# Fitting a minibinder to a bacterial phosphotransferase

The target is phosphoenolpyruvate--glycerone phosphotransferase from Staphylococcaceae. Its site combines a partly hydrophobic helix, an acidic rim and neighboring loops, and the binder is a helical protein of 85 residues.

Target sequence: MTNIVIISHSKEIAEGTKALLNQMAGDVNVIVQGGVDGKIGTSYDHIQELINELTDDALCFYDIGSAEMNLDLAIEMYEGDQRIEKVQAPIVEGSFTAAVQLSVGSSIEQTLGELNKTFG

Starting binder: NEFVEAFFDALGFDGKNDEEKAVLARRIQRITRPLVRRLLRRLKRLRRRGINSRATFELIKALIQLQTGADVRMIETKERMAKNQ

Structure prediction before any mutation:
């Protein structure tokens, strides 16, 4: 199943979003990375470790600036076989839309299509 | 991160009021973003040619760490400003 990846400067936002998606969209696979050492921030090394452990494709959502930049660098350095897609959408609203689509059996292409219609 | 802390210390960030802190943090965000984008494109070109430039990779990482420092400072400053409204 395609993973939803949430990268935020805030651990609380990342974990809260995961909890919301799992409550509203059942068994969707949500992986989060929020904060650094208990503080607000993002880390290239943490994001790189996250994507290197992927066993399925991923739709990635991020909050601001350096979260996307670290993700861009990690994707560039990624040598695995999974499809990793950045989504230009608000982190909560976009990930919720993706979760609903994936929970009803939509493909990654169909899910990206809906995200582009709604937030593109 | 010692580099990021020294950078903001040299700019006198902590001595500024919250409006000045927000302006400075935003200015650093705006300067850093195009540099990261240009260097990432250079890294991609080099890697397509089979050249793995550690210097370029480390420079991009350092600039993103600076961006992270600015992002964090903007978040904290805006939280203080909202709390004081």
């Amino acid at each position: 199943m395609t993973n939803i990846v949430i990268i935020s400067h805030s651990k609380e936002i990342a974990e809260g979003t995961k909890a919301l998606l799992n409550q509203m969209a059942g068994d969707v696979n949500v992986i989060v990375q929020g904060g650094v050492d208990g503080k607000i921030g993002t880390s290239y090394d943490h994001i790189q470790e996250l994507i290197n452990e992927l066993t399925d494709d991923a739709l990635c959502f991020y909050d601001i600036g350096s979260a996307e930049m670290n993700l861009d660098l990690a994707i560039e350095m990624y040598e695995g076989d999974q499809r990793i897609e950045k989504v230009q959408a608000p982190i909560v609203e976009g990930s919720f839309t993706a979760a609903v689509q994936l929970s009803v059996g939509s493909s990654i292409e169909q899910t990206l299509g809906e995200l582009n219609k709604t937030f593109g | 991160n010692e580099f990021v802390e020294a950078f903001f210390d040299a700019l006198g960030f902590d001595g500024k009021n919250d409006e000045e802190k927000a302006v400075l943090a935003r200015r650093i965000q705006r300067i850093t973003r195009p540099l990261v984008r240009r260097l990432l494109r250079r890294l991609k070109r080099l890697r397509r040619r089979g050249i793995n430039s550690r210097a370029t990779f480390e420079l991009i990482k350092a600039l993103i760490q600076l961006q992270t420092g600015a992002d964090v400072r903007m978040i904290e400053t805006k939280e203080r400003m909202a709390k004081n409204q």

The binder's second helix lays Arg33, Val36 and Leu40 along the target helix bearing Met69 and Leu73, with Lys44 and Arg47 at the rim. The binder's third helix covers the rest, from Phe57 through Ile64 at the center to Ile75 by the loops.

All structures and binding effects here are predictions, not measurements, and may be mistaken. Each mutant is compared with the parent sequence, meaning the best design so far, and all mutations are in the binder.

## The hydrophobic center and its rim

What happens with R47G, F57Y, I64V and I75M?

The mutant is predicted to bind worse. Binder Arg47 gives up salt bridges to target Glu76 and Glu79, while binder positions 57 and 64 leave target Leu73. The binder settles differently, with none of the four new residues in lasting contact.

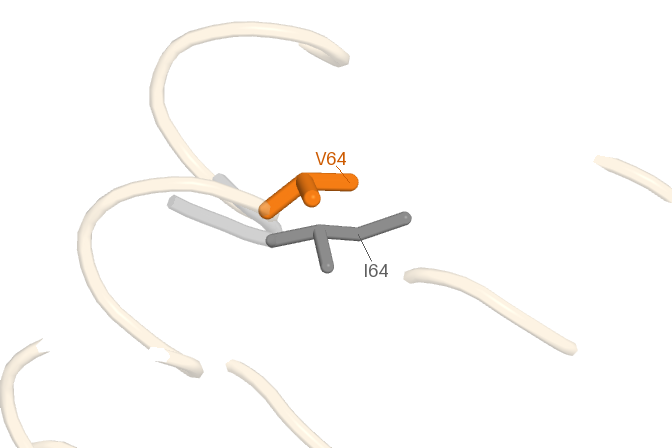
I64V with the old binder overlaid on the new pose, the old side chain gray and the new orange; target residues, blue in close-ups, are too distant to draw here. Only one of the repeated predictions is pictured each time, with dashes for its possible hydrogen bonds; some don't hold up in repeat predictions, and the text doesn't count them.

How do K44Y, R47I, I64H and D71V fare?

The calculation strongly disfavors them and cannot place the binder reliably. Two positive charges vanish beside target Glu76, and a polar ring enters the center. Valine also cannot reproduce the side-chain hydrogen bonds from binder Asp71 to target His9 and Ser66.

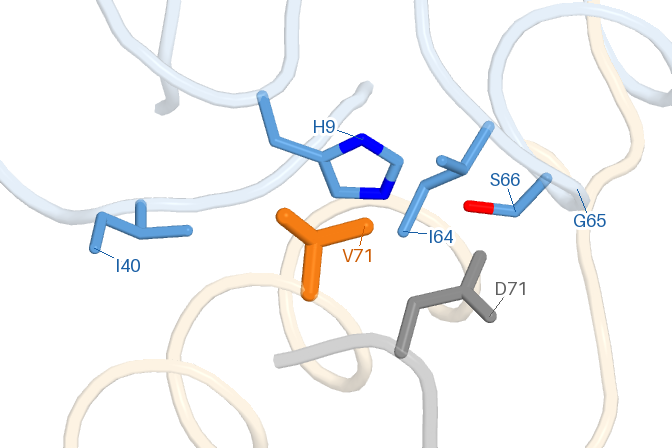
D71V on the parent's pose, with target His9, Ile40 and Ser66.

What do K44V, F57D, I64E and Q67F do?

Their predicted effect is strongly negative, and no dependable complex emerges. Binder Phe57 and Ile64 both cover target Leu73 in the parent sequence. Acids there would be costly to bury, which is a likely cause.

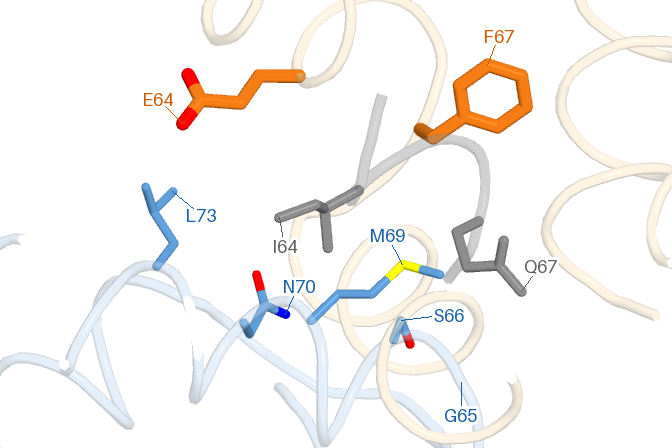
I64E and Q67F on the parent's pose, with target Ser66, Met69 and Leu73.

What about L43K, K61E, Q67S and D71S?

This mutant is predicted to bind far worse, and its placement is uncertain. K61E turns the salt-bridge partner of target Asp45 into a like charge, while L43K charges a second-helix position that grazes target Leu73 and Met77. The serines may be too short to preserve contact with target Ser66.

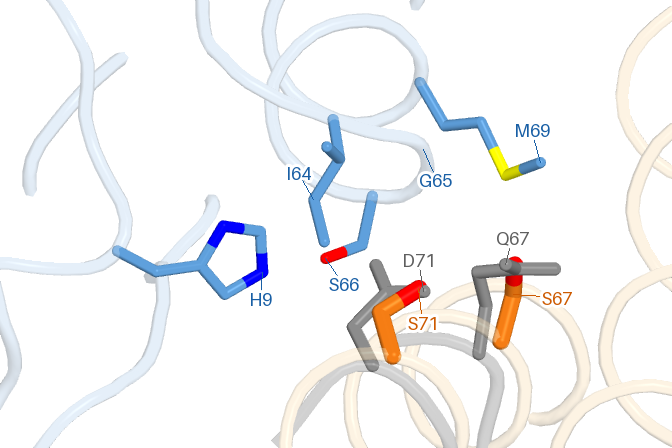
D71S and Q67S on the parent's pose, with target His9, Ser66 and Met69.

How does the binder respond to K44N, R47K, F57W and Q67V?

The set is heavily disfavored by the calculation, with no clear binding mode. Tryptophan may be too bulky where binder Phe57 fits against target Tyr44, Leu73 and Met77. Lysine keeps the charge of binder Arg47 but may bridge two target glutamates less readily.

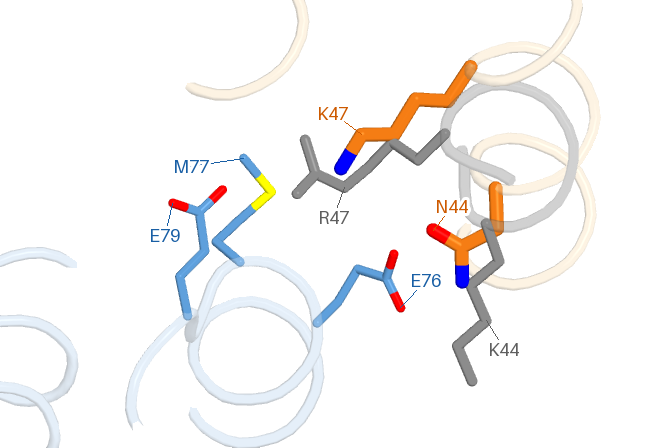
R47K and K44N on the parent's pose, with target Glu76, Met77 and Glu79.

What follows from K44N, R47W, K61A and D71Q?

The predicted effect is large and negative, leaving the new contacts unresolved. Three positive side chains facing target Asp45, Glu76 and Glu79 disappear, plausibly spoiling the charge match. The binder's hydrogen-bond partner for target His9 and Ser66 changes too.

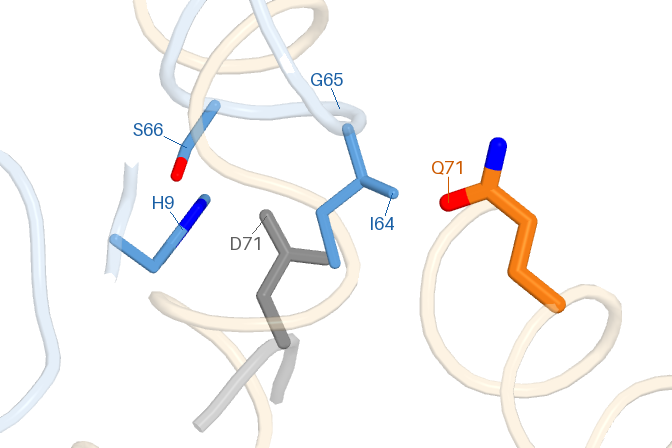
D71Q on the parent's pose, with target His9 and Ser66.

Where do R33D, F57V, I64V and Q67F lead?

The mutant is predicted to bind much worse and has no well-defined position. Three mutations alter residues resting on target Met69. The two valines also offer less surface for covering target Leu73, so the center may be underfilled.

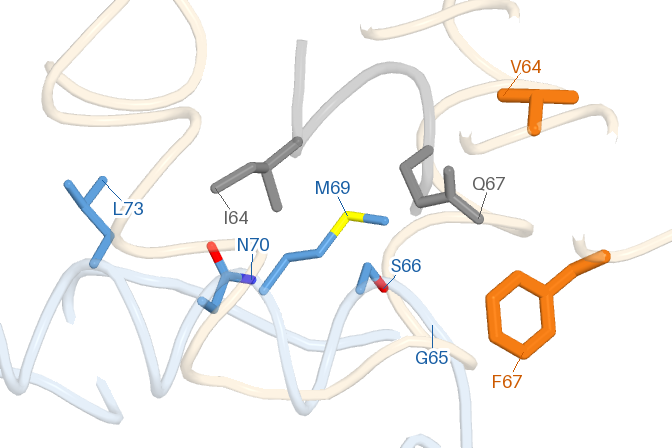
I64V and Q67F on the parent's pose, with target Met69, Asn70 and Leu73.

## Around target Ser66

What comes of I60T, Q67F, T68D and D71E?

This mutant is predicted to bind far better and becomes the parent sequence. On the binder's third helix, Thr60 still touches target Leu73, while Phe67 keeps glutamine's contacts with target Ser66 and Met69 and adds Gly65. A glycine leaves backbone exposed, which may suit a flat ring.

Binder Asp68 trades contact with target Gly41 for a hydrogen bond to the Thr42 backbone, and still bonds to Ser66. Carboxylates are good acceptors for backbone NH groups. Binder Glu71 retains the hydrogen bonds to target His9 and Ser66. Elsewhere, binder Arg47 gains a bond to the backbone of target Glu76, and several packing contacts shift. No single mutation can take the credit.

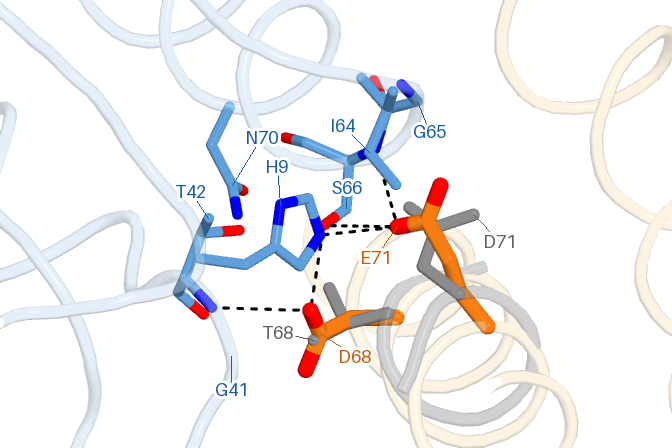
D71E and T68D, with target His9, Gly41, Thr42 and Ser66.

How do F57Y, F67Q, D68T and E71D compare?

The calculation strongly disfavors them and yields no trustworthy arrangement. Three restore starting residues, presumably giving up the new contacts with target Gly65 and Thr42. F57Y also adds a hydroxyl at the hydrophobic center, so the reversions need not be the whole cause.

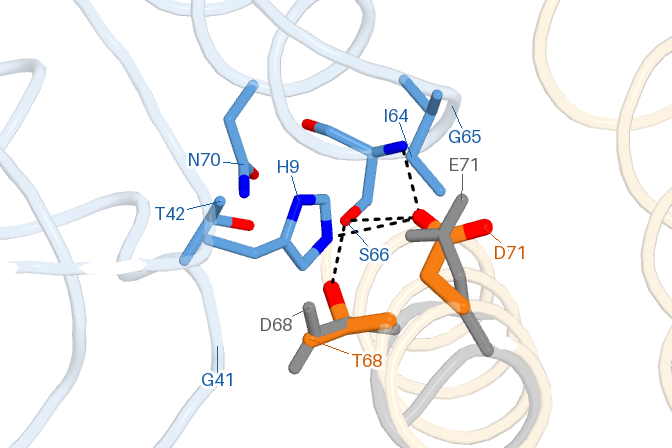
E71D and D68T, with target His9, Thr42 and Ser66.

What is the effect of L40M, F57V, I64Y and E71T?

It is predicted to be strongly negative, with the binder's position left in doubt. The first three replace residues surrounding target Leu73, possibly opening a gap at binder position 57 and crowding 64. Threonine probably lacks glutamate's reach toward target His9.

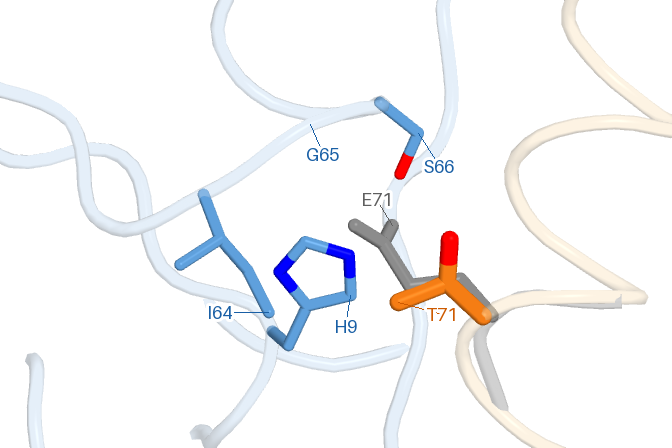
E71T on the parent's pose, with target His9 and Ser66.

And K61V, F67S, E71S and V72W?

The mutant is predicted to bind far worse, without a reliable fit. It removes the charge paired with target Asp45 and the ring lying over target Gly65 and Met69. Tryptophan might also crowd target Ile40, where binder Val72 rests.

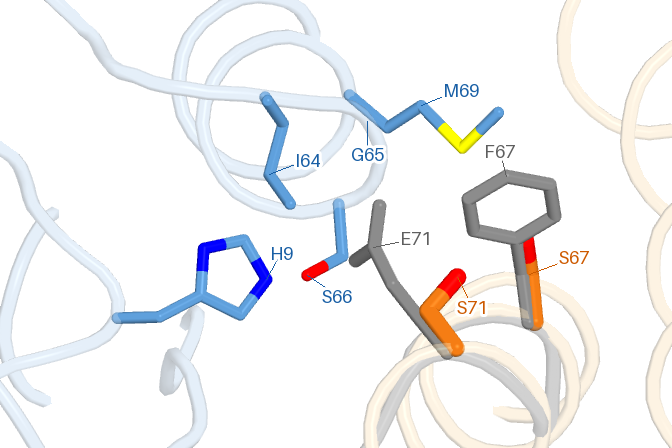
E71S and F67S on the parent's pose, with target His9, Gly65, Ser66 and Met69.

## The binder's helices and the target's loops

What happens with A10G, V23A, T32S and E58R?

The predicted effect is about neutral, and the parent sequence stays. These positions span all three binder helices, and none holds a lasting target contact before or after, which probably explains the tolerance.

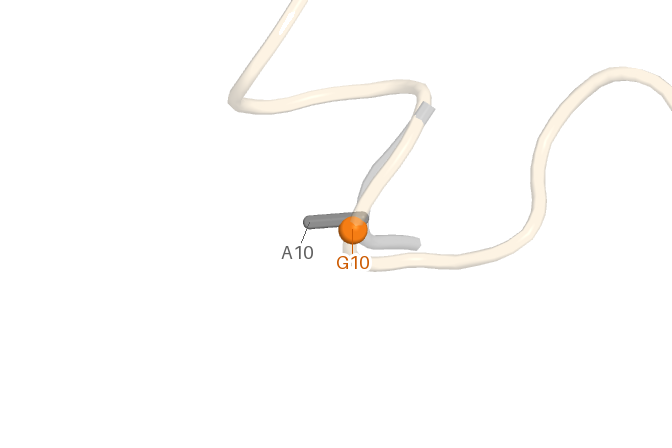
A10G, with no target residue near enough to draw.

How do R33H, R47E, D68L and E71Q turn out?

They are strongly disfavored by the calculation, and the bound geometry is unclear. R47E would put an acid beside target Glu76 and Glu79, inviting repulsion. Leucine's side chain cannot make the hydrogen bonds that link binder Asp68 to target Thr42 and Ser66.

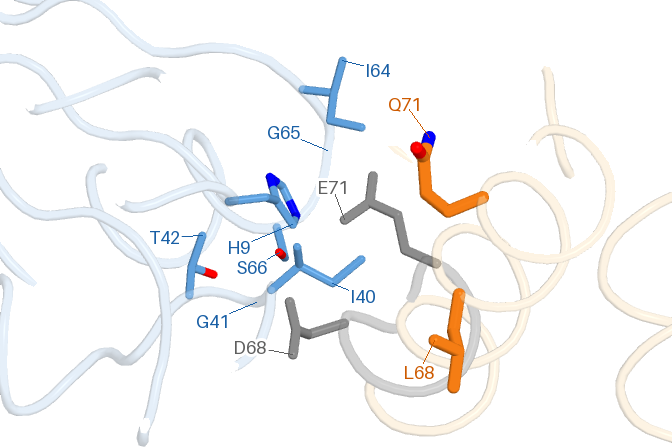
E71Q and D68L on the parent's pose, with target His9, Thr42 and Ser66.

What do L43K, D68L, E71W and V72M bring?

The mutant is predicted to bind much worse, with no convincing placement. Both binder acids that bond to target Ser66 become bulky hydrophobic residues, perhaps leaving polar groups without partners. Binder Leu43, now against target Glu76 and Met77, also gives way to a charged residue.

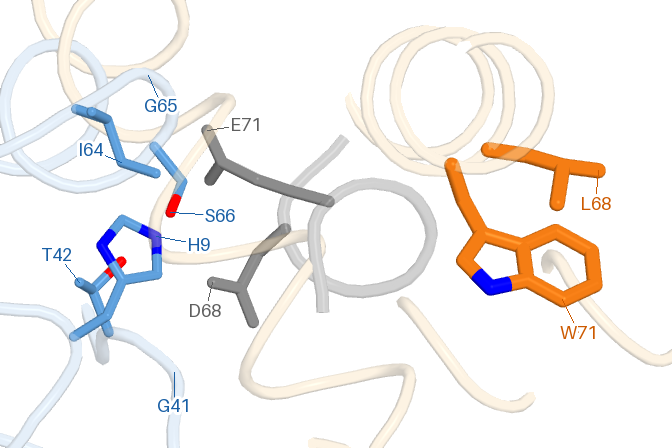
E71W and D68L on the parent's pose, with target His9, Thr42 and Ser66.

What about R47P, F57L, E71M and I75M?

The predicted effect is large and negative. Binder Leu57 and Met75 keep their predecessors' partners, but Pro47 loses both salt bridges and may distort the second helix. Binder Met71 touches only target Gly65, with no bonds to His9 or Ser66. Binder Arg48 reaches target Glu76 and Glu79, apparently without making up for the losses.

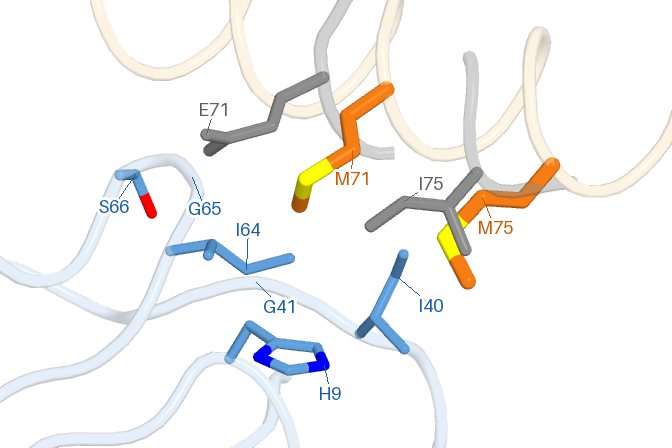
E71M and I75M, with target His9, Ile40, Gly65 and Ser66.

How does a mutant with K44L, I64Y, F67W and I75L fare?

It is heavily disfavored by the calculation, and its contacts cannot be assigned with confidence. Binder Ile64 and Phe67 both lie against target Met69, so enlarging them together may overfill that space. K44L also removes a positive charge near target Glu76.

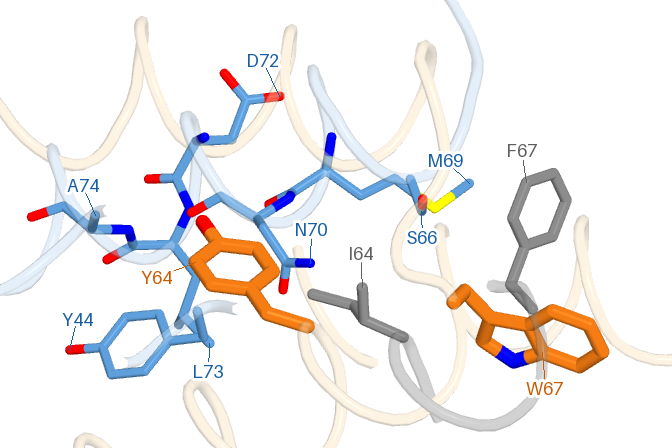
I64Y and F67W on the parent's pose, with target Ser66, Met69, Asn70 and Leu73.

What follows from A10G, R33E, E71H and M74L?

The mutant is predicted to bind better, and all four mutations enter the parent sequence. Binder Glu33 rests on target Met69 as arginine does, suggesting that this contact relies on the side chain's carbon stem. Binder Gly10 and Leu74, like the residues they replace, make no lasting target contact.

Binder His71 gives up the hydrogen bonds to target His9 and Ser66 and lies against Ile40 instead. Target Lys39 gains a contact with binder Val72 and a salt bridge with the binder's own Glu76. This hold on the loop may outweigh the lost bonds, though the responsible mutation is not isolated.

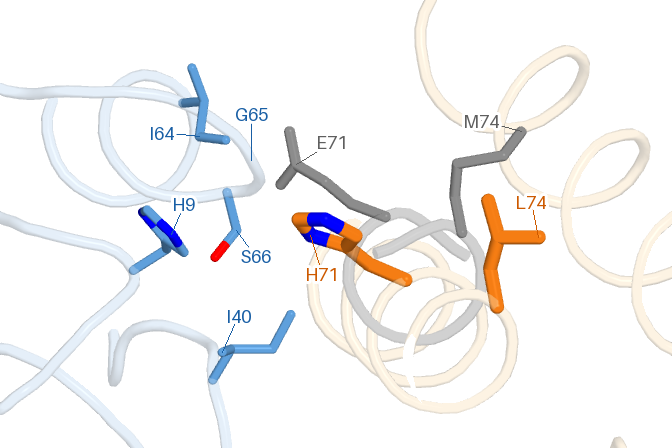
E71H and M74L, with target His9, Ile40 and Ser66.

## From target Met69 to the acidic rim

What do E2A, R37S, R49G and F67R do?

Their predicted effect is strongly negative, and no dependable complex results. Binder Glu2 in the first helix and Arg49 in the second have no regular target partner, and Arg37 only brushes target Glu68. Suspicion therefore falls on F67R, which replaces the ring over target Gly65, Ser66 and Met69 with a charged chain, although the others could affect the fold.

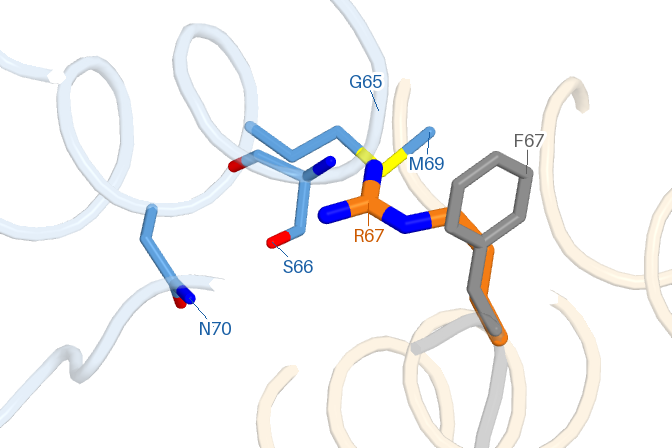
F67R on the parent's pose, with target Gly65, Ser66 and Met69.

Where do R37F, K44E, R47N and K61R lead?

The calculation strongly disfavors this mutant. Binder Phe37 gains packing against target Glu68 and Met69, and binder Arg61 preserves the salt bridge to target Asp45. However, binder Glu44 puts a like charge beside target Glu76, and binder Asn47 hydrogen-bonds to that residue but forms neither of arginine's salt bridges. The poorer charge match probably dominates.

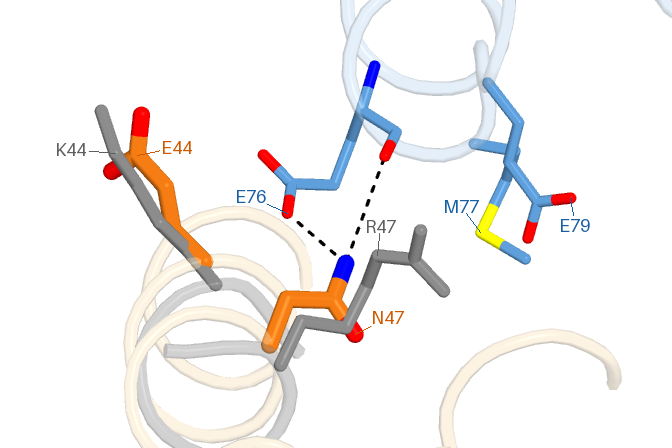
R47N and K44E, with target Glu76, Met77 and Glu79.

## The whole interface

The best design carries A10G, R33E, I60T, Q67F, T68D, D71H and M74L relative to the start. It is predicted to bind far better than the starting binder, and its interface is modelled with confidence.

Final sequence: NEFVEAFFDGLGFDGKNDEEKAVLARRIQRITEPLVRRLLRRLKRLRRRGINSRATFELTKALIQLFDGAHVRLIETKERMAKNQ

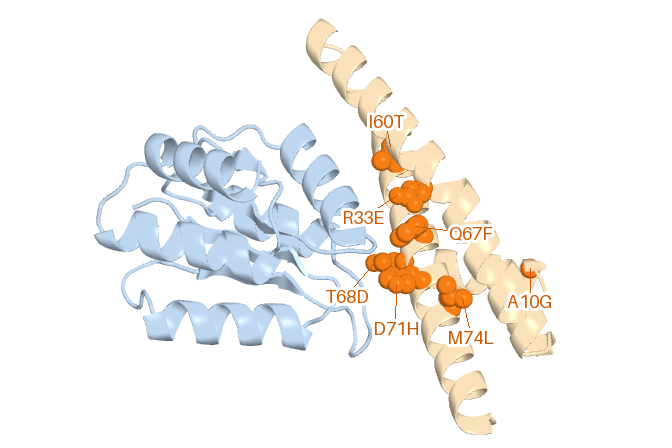
The final complex, with the target pale blue, the binder pale orange and side chains that differ from the start as orange spheres.

Because the mutations come in groups, preferences at single positions are inferences. At the center, the predictions favor hydrophobic side chains of matching size: binder Leu40, Phe57 and Ile64 around target Leu73, and binder Phe67 over target Gly65 and Met69. Phenylalanine at 67 does not rescue mutants that also shrink or charge positions 57 and 64.

At the rim, they favor positive binder residues, with Lys44 and Arg47 near target Glu76 and Lys61 opposite target Asp45. By the loops, they favor a hydrogen-bond acceptor, binder Asp68, for target Thr42 and Ser66. Binder His71, Val72 and Ile75 cover target Ile40, and binder Glu76 pairs with target Lys39. Binder position 71 can serve through either hydrogen bonds or packing, and position 33 accepts either charge.

The predictions argue against acids facing the acidic rim, proline in the second helix, leucine in place of binder Asp68, and charges or large size changes in the hydrophobic center.